# Designing a minibinder against a YybH family protein

The target is a YybH family protein from unclassified Pseudomonas; the sequence may be just one domain of it.

Target sequence: MDLKSTVQQAINKVAEAIATRCVENVLALYTPDACFLAGDQRVLPGRQAIEGYIRRLFELNINGAVFTTETVEDLGGAVLEVGSYEMFTQGRQSVVEGDYMIVWKHQEEQGWLIHRDAFSLLQESLLAPEIKG

Starting binder, the first reference: SIEQWRFFIKMAIKMADKNPGQKDEAIGMLEALIEFLPNPKDMTPEEKEEIREELLDAIAELRKIR

Computed backbone of the complex, before any changes:
């Protein structure tokens, strides 16, 4: 019943999808009109960018994530979440941690889906010894 | 609350500062916040006006990053 707990359960499904390492499972948790900034009235540019981020995560051998919902704000028709995250490679070594923001929309049949997201993200060479140690 | 909205603005700016390639995503987040700003019932009109100005300022600053 608490909005914060509801949002935590929703983002936990994203962690579950990441663990499958299946791009389609993660994309299914986004609204069809999850557009990032291109201003496109169709899904095409936003979903391609989202797909690209997901593929990058798997290229870095990310196969697990833990999300912690810290703050929620009911926007009236959407919910804004701020939280923190850790992502892991195989063997449970934490590769990156950071913060995220997500705008959630509730769909009557599909439940809570991501409409916008932003993560403080991985540097392209996080697994290279000289970049991150 | 107005404090929560200010925190959200700071987080979007922080994400763009850490990763300049994500400035467009941060701007989109701020634009979504502007779009939904009229809806909440938990802020006064004065608080919404202050937040709107802060959102617009943040977007303007992010657009200068290049």
């Amino acid at each position: 019943m608490d909005l914060k707990s509801t949002v935590q359960q929703a983002i936990n499904k994203v962690a579950e999808a990441i663990a499958t390492r299946c791009v389609e499972n993660v994309l299914a948790l986004y609204t069809p009109d999850a557009c990032f900034l291109a201003g496109d009235q169709r899904v095409l540019p936003g979903r391609q960018a989202i797909e690209g981020y997901i593929r990058r995560l798997f290229e870095l051998n990310i196969n697990g994530a833990v999300f912690t919902t810290e703050t929620v704000e009911d926007l009236g028709g959407a919910v804004l979440e701020v939280g923190s995250y850790e992502m892991f490679t195989q063997g449970r070594q934490s590769v990156v941690e950071g913060d995220y923001m997500i705008v959630w929309k509730h769909q009557e049949e599909q439940g809570w889906l991501i409409h916008r997201d932003a993560f403080s993200l991985l540097q392209e060479s996080l697994l290279a010894p000289e970049i991150k140690g | 609350s107005i404090e929560q909205w200010r925190f959200f603005i700071k987080m979007a700016i922080k994400m763009a500062d850490k990763n300049p390639g994500q400035k467009d995503e941060a701007i989109g987040m701020l634009e979504a916040l502007i779009e939904f700003l009229p809806n909440p019932k938990d802020m006064t009109p004065e608080e919404k006006e202050e937040i709107r100005e802060e959102l617009l300022d943040a977007i303007a600053e992010l657009r200068k990053i290049r």

Structures and binding changes here are all computed by a structure prediction model, not measured.

## 1. Candidate Q4E/F7Q/M29Q

This candidate makes three swaps on the two helices that face the target. In the reference, the binder's Q4 sits against the target's T71 and its F7 against V82, both on helix 1. On helix 2, M29 reaches a strand patch of the target: M101, V103, R116 and D117.

I'd call Q4E/F7Q/M29Q a predicted loser for binding the target, and the reference stays. The model doesn't settle on a placement for the variant, so its new contacts can't be read. A likely reason is that two greasy side chains become polar where they meet V82, M101 and V103. The three swaps come together, so none can be blamed alone.

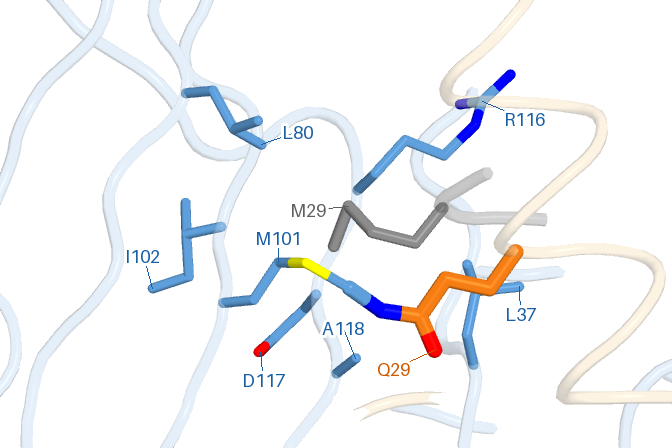
Close-up of the binder's M29Q swap, old side chain gray and new one orange, with target residues including M101, R116 and D117 in blue. Only one of the repeated predictions is pictured each time, with dashes for its possible hydrogen bonds; the text goes by what most predictions agree on, which may be fewer bonds.

## 2. Candidate Q22E/D24F

Both swaps sit near the start of helix 2. The binder's Q22, in the loop before it, uses its side chain to hydrogen-bond the backbone of the target's F119. D24, on the helix, rests against the target's L37.

As a result of Q22E/D24F, predicted affinity decreases. The reference carries on unchanged. The variant's pose is too uncertain to show what replaces the old contacts. Glutamate is close to glutamine in size but brings a negative charge, which may spoil the hydrogen bond to F119. What the phenylalanine at 24 contributes can't be separated out.

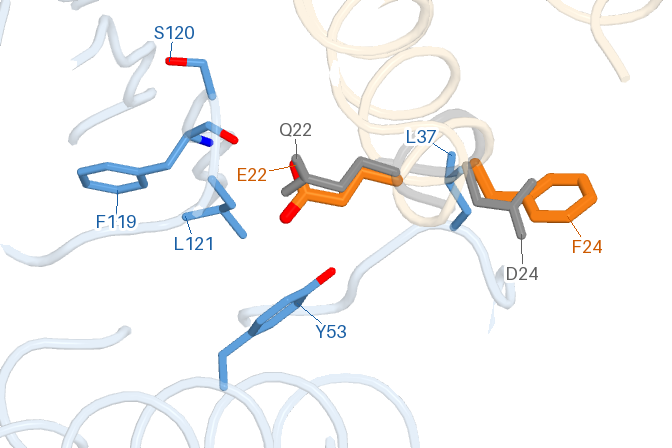
Close-up of the binder's Q22E and D24F swaps, laid onto the earlier design's pose, with target residues including L37, F119 and L121.

## 3. Candidate A12F

A12 is in the middle of the binder's helix 1. Its small side chain only grazes the target's M101, while its neighbors M11 and M15 make fuller contact there. The swap puts a large aromatic ring in its place.

For the A12F variant, binding to the target probably deteriorates, so the reference is kept. Again there is no reliable pose to read contacts from. This is a single swap, so the loss belongs to it. Size is the likely cause: phenylalanine is far bulkier than alanine, and the helix may have no room for it this close to the target.

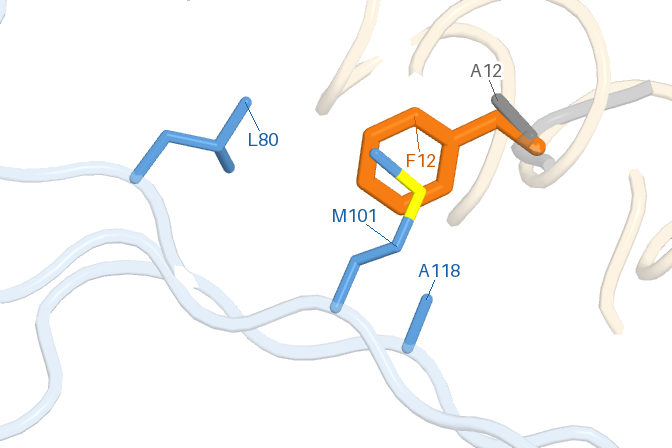
Close-up of the binder's A12F swap, laid onto the earlier design's pose, with the target's L80, M101 and A118.

## 4. Candidate S1L/Q22R

S1 is the binder's first residue, and its backbone, not its side chain, hydrogen-bonds the target's E73. Q22 is still the loop residue whose side chain bonds the backbone of F119.

I'd call S1L/Q22R a loser for binding the target, as far as the prediction goes, and the reference stands. The variant's contacts can't be read with confidence. Arginine is longer than glutamine and positively charged, so it may not fit the spot where the neutral side chain meets F119. The change at S1 may matter too, and nothing here separates the two.

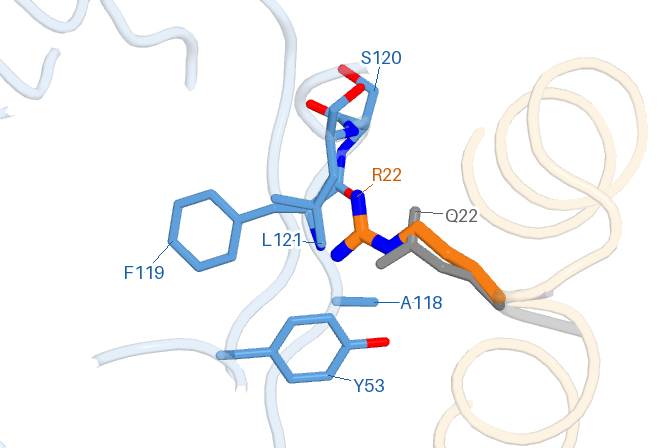
Close-up of the binder's Q22R swap, laid onto the earlier design's pose, with target residues including A118, F119 and S120.

## 5. Candidate E25N

E25 is on the binder's helix 2, where it packs against the target's F36. The swap trades its negatively charged side chain for a shorter, neutral amide.

As a result of E25N, predicted affinity increases by a large margin, and the variant becomes the new reference. N25 now hydrogen-bonds the target's D117, both at its backbone and at its side chain, and packs on A118. The likely reason is charge: a glutamate near the acidic D117 would be repelled, while asparagine is neutral and can hydrogen-bond it.

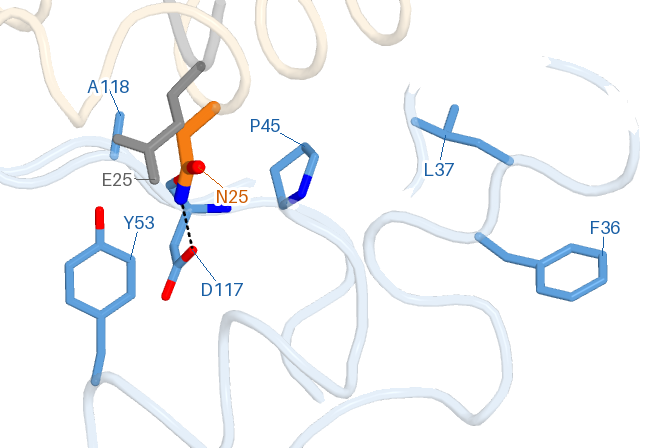
Close-up of the binder's E25N swap, with target residues including F36, D117 and A118.

## 6. Candidate M15Q/E35I

M15, on the binder's helix 1, lies across a broad patch of the target: D99, Y100, M101, A118, F119 and S120. E35, on helix 2, has no steady contact with the target.

For the M15Q/E35I variant, binding to the target probably deteriorates badly. The reference keeps E25N as its only change. The model gives no trustworthy pose for either new side chain. Glutamine is much more polar than methionine, so it probably suits the greasy part of that patch less well. E35I can't be cleared, though, since the two are only tried together.

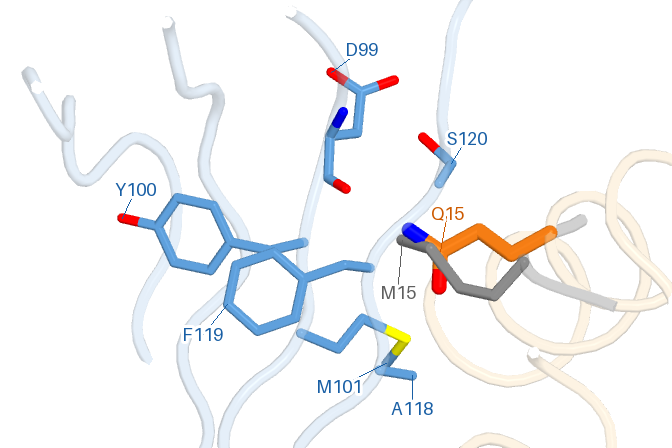
Close-up of the binder's M15Q swap, laid onto the earlier design's pose, with target residues including Y100, M101 and F119.

## 7. Candidate F8Y/K18Q

Both swaps are on the binder's helix 1. F8 packs on T71, E73, L80 and V82 of the target's strands. K18, near the helix's end, only brushes the target's E124.

I'd call F8Y/K18Q a predicted winner for binding the target, and it becomes the new reference. Y8 keeps its packing on E73, L80 and V82 and adds a hydrogen bond to E73. Q18 hydrogen-bonds S120 and packs on it. Elsewhere, D24 regains contact with L37 and M11 lets go of V82. Tyrosine probably helps by keeping the aromatic ring while offering a polar group to E73, but the gain belongs to the pair.

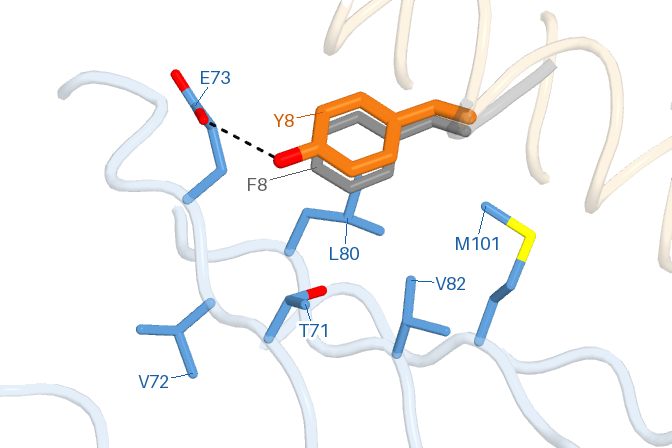
Close-up of the binder's F8Y swap, with target residues including E73, L80 and V82.

## 8. Candidate A32Q

A32 is on the binder's helix 2, facing the target's strands, and touches V103 and R116 only lightly. The swap gives it a longer, polar side chain.

As a result of A32Q, affinity is predicted to decrease sharply, and the reference is unchanged. Q32 reaches more of the target, including K105 and H115, but every one of those contacts is weak. Meanwhile Q18 loses its hydrogen bond to S120 and shifts to L121, and N19 leaves L121. The longer side chain probably crowds the interface without making a firm contact in return.

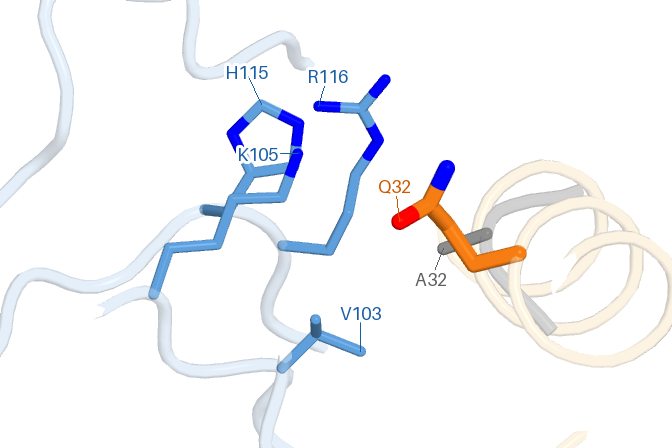
Close-up of the binder's A32Q swap, with the target's V103, K105, H115 and R116.

## 9. Candidate M11L/D24T/F36S

M11, on the binder's helix 1, packs on the target's M101. On helix 2, D24 packs on the target's L37, and the binder's F36 covers L75, G77, A78 and K105.

For the M11L/D24T/F36S variant, binding to the target probably deteriorates by a wide margin, so the reference holds. L11 does well enough, touching V82 as well as M101. T24 loses L37, and S36 keeps only L75. Hydrogen bonds from N25 to D117 and from N39 to the backbone of G76 go too. Serine is small and polar, so it likely leaves much of the old aromatic contact empty, though the three swaps aren't separated.

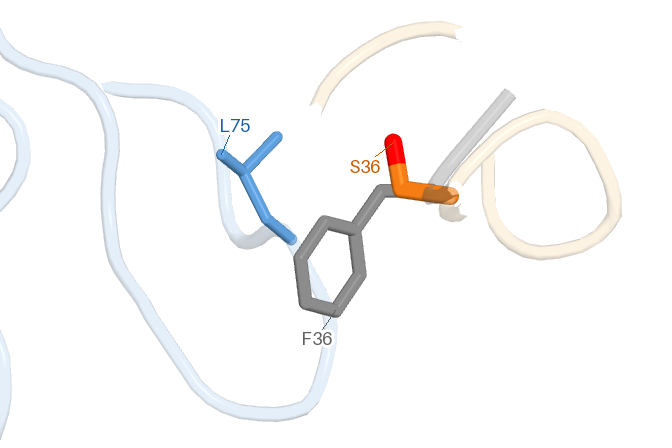
Close-up of the binder's F36S swap, with the old binder laid onto the new pose and the target's L75.

## 10. Candidate F36Y

This candidate returns to the binder's F36 alone, which still packs on the target's L75, G77, A78 and K105. Tyrosine keeps the ring and adds a hydroxyl.

I'd call F36Y neutral for binding the target, on the model's prediction, and the reference remains in place. Y36 still packs on L75, G77 and A78, and now hydrogen-bonds K105 instead of packing on it. The preserved ring probably explains why little is lost. The extra hydrogen bond brings no visible gain, and the contacts don't say why.

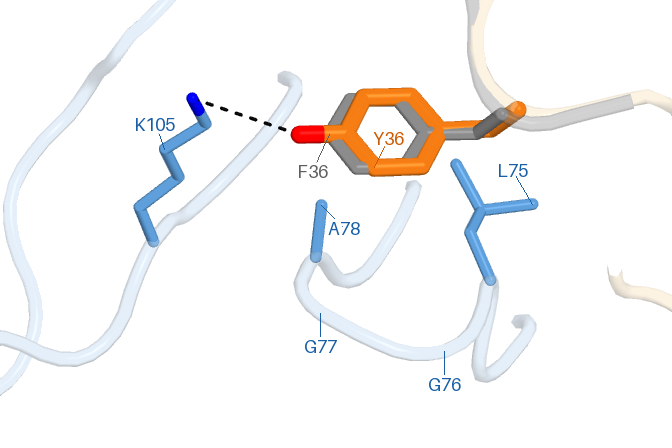
Close-up of the binder's F36Y swap, with target residues including L75, A78 and K105.

## 11. Candidate M29I

M29, on the binder's helix 2, packs on the target's M101, I102, V103, R116 and D117. Isoleucine is also greasy, but shorter and branched.

As a result of M29I, predicted affinity increases, and this variant becomes the new reference. I29 keeps M101, R116 and D117 but drops I102 and V103, while L33 picks up L75. The swap keeps the position hydrophobic, which fits its surroundings, but the contacts don't explain why the shorter side chain comes out ahead.

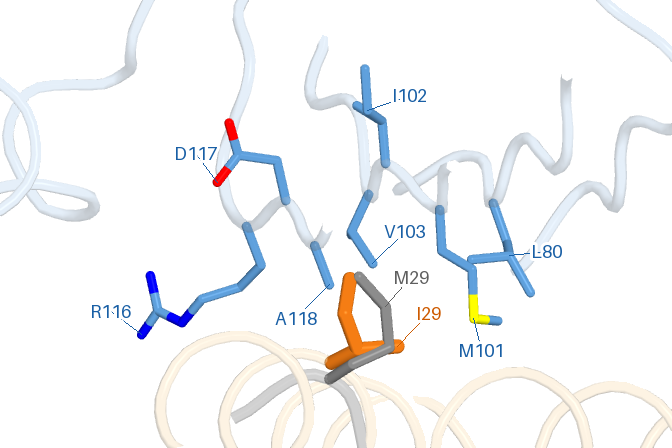
Close-up of the binder's M29I swap, with target residues including M101, R116 and D117.

## 12. Candidate F7W/A26F/P40M

In the current reference, the binder's F7 on helix 1 and P40 in the loop after helix 2 have no steady contact with the target. A26, on helix 2, just grazes A118. All three swaps bring in larger or more flexible hydrophobic side chains.

For the F7W/A26F/P40M variant, binding to the target probably improves, and it becomes the new reference. W7 packs on V82, F26 on M101, A118 and F119, and M40 on E73 and L75. L33 also gains L80. In exchange, M11 loses M101, and M15 gives up A118 and F119. The added hydrophobic contact likely outweighs those losses, but the credit is shared among the three.

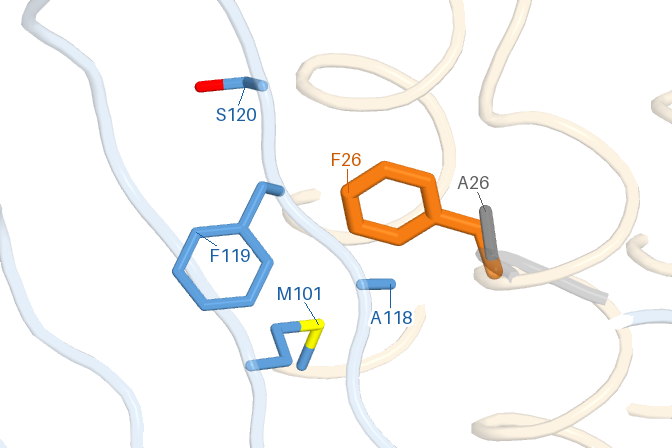
Close-up of the binder's A26F swap, with the target's M101, A118, F119 and S120.

## 13. Candidate K14R

K14 is on the binder's helix 1 and has no steady contact with the target. Arginine keeps the positive charge.

I'd call K14R neutral for binding the target, by prediction, and the reference stays. R14 makes no steady contact either, though N39 no longer packs on G76. A like-for-like charge at a position that doesn't touch the target would be expected to change little.

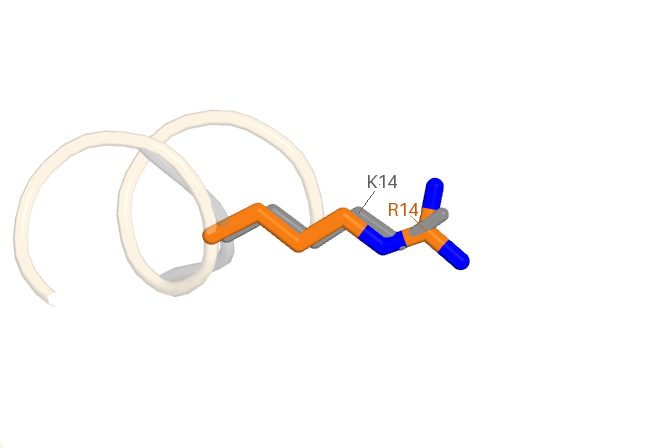
Close-up of the binder's K14R swap, with no target residue close enough to be drawn.

## 14. Candidate D24Y/G28L/A32V

All three swaps are on the binder's helix 2. D24 lightly touches the target's L37 and A38, G28 brushes R116, and A32 packs on V103.

As a result of D24Y/G28L/A32V, predicted affinity holds, and the reference isn't replaced. Y24 packs on L37, L28 on C35, L37 and R116, and V32 still on V103. But N25 trades its hydrogen bond to the backbone of D117 for one to the backbone of L37, and I29 loses I102 and R116. Gains and losses may roughly cancel.

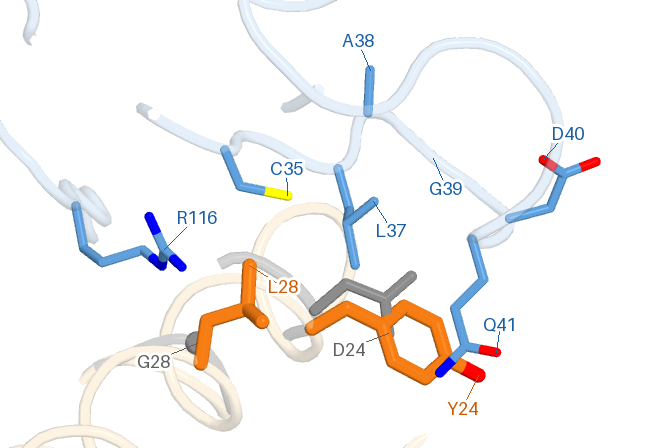
Close-up of the binder's G28L and D24Y swaps, with target residues including C35, L37 and R116.

## 15. Candidate S1G/F36Y

S1 no longer has a steady contact with the target in this reference. The binder's F36 packs on L75, G77, A78 and K105, as before.

For the S1G/F36Y variant, binding to the target probably persists unchanged, so the reference stays. G1 touches nothing steadily. Y36 keeps L75, G77 and A78 and hydrogen-bonds K105, while N39 loses its packing on G76. Tyrosine again seems to stand in for phenylalanine because it keeps the ring.

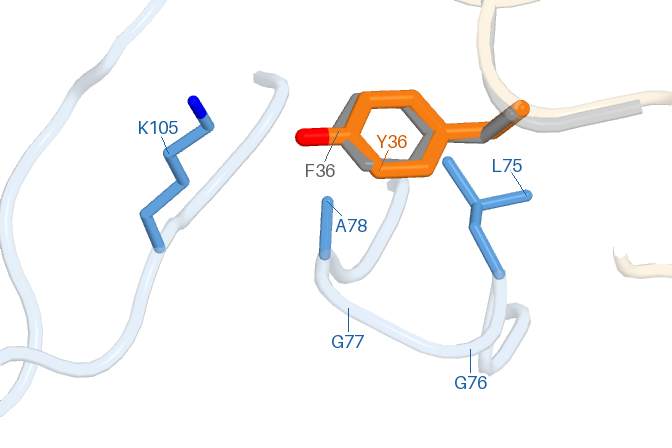
Close-up of the binder's F36Y swap beside S1G, with target residues including L75, G77 and K105.

## 16. Candidate K14R/F36Y

This candidate joins two swaps already seen: K14, which makes no steady contact, and F36, with its packing on L75, G77, A78 and K105.

I'd call K14R/F36Y neutral for binding the target, again only as a prediction, and the reference is kept. R14 still finds no partner, Y36 makes its hydrogen bond to K105, and N39 leaves G76. Both swaps preserve the main character of the side chain, which probably explains the small effect.

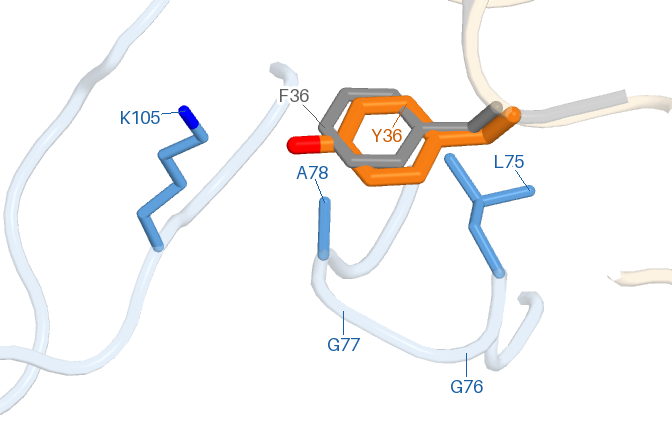
Close-up of the binder's F36Y swap beside K14R, with target residues including L75, A78 and K105.

## Best design

The best design is the variant from candidate 12. It carries F7W, F8Y, K18Q, E25N, A26F, M29I and P40M, and is predicted to bind far better than the start.

Final sequence: SIEQWRWYIKMAIKMADQNPGQKDNFIGILEALIEFLPNMKDMTPEEKEEIREELLDAIAELRKIR

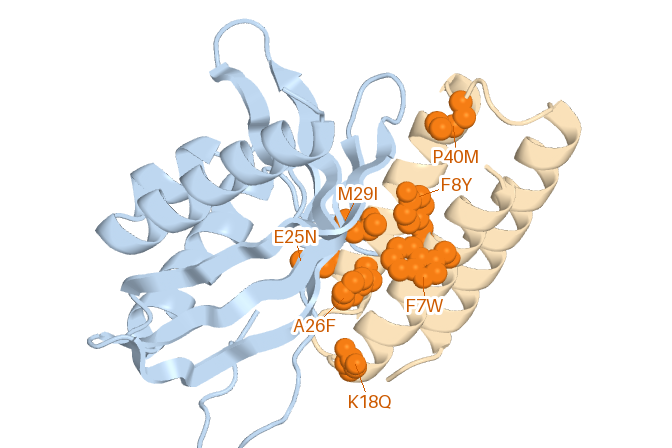
The whole final complex, target pale blue and binder pale orange, with the side chains that differ from the start as orange spheres.

## What this target wants from a binder

The predictions favor a two-helix face that is mostly hydrophobic, with a few neutral polar groups at its edges. On helix 1, position 8 suits an aromatic ring, and tyrosine can also bond E73. Position 7 seems to want a large aromatic against V82, and position 15 a greasy side chain against M101, though both lessons come from combined swaps. Position 12 should stay small.

On helix 2, position 25 gives the clearest lesson: a neutral asparagine beside D117 is strongly preferred to glutamate. Position 29 favors isoleucine over methionine, and position 26 appears to welcome phenylalanine. Position 32 tolerates alanine, and valine in a mixed candidate, but not glutamine. Position 36 needs an aromatic ring; phenylalanine and tyrosine look equivalent, while serine appears only in a candidate that fails badly.

In the loops, Q22 is best left as a neutral glutamine bonding the backbone of F119, since both candidates that charge it do worse, each with a second swap. Methionine at 40 probably adds useful contact with L75. W5, L33 and N39 also touch the target in the final model, but they are never varied, so their importance is untested.

What to avoid, then, is acid near D117, polar side chains facing the M101 and V103 strands, and bulk where the helix sits close. A new contact is no guarantee either: the hydrogen bond from Y36 to K105 forms every time without a predicted gain.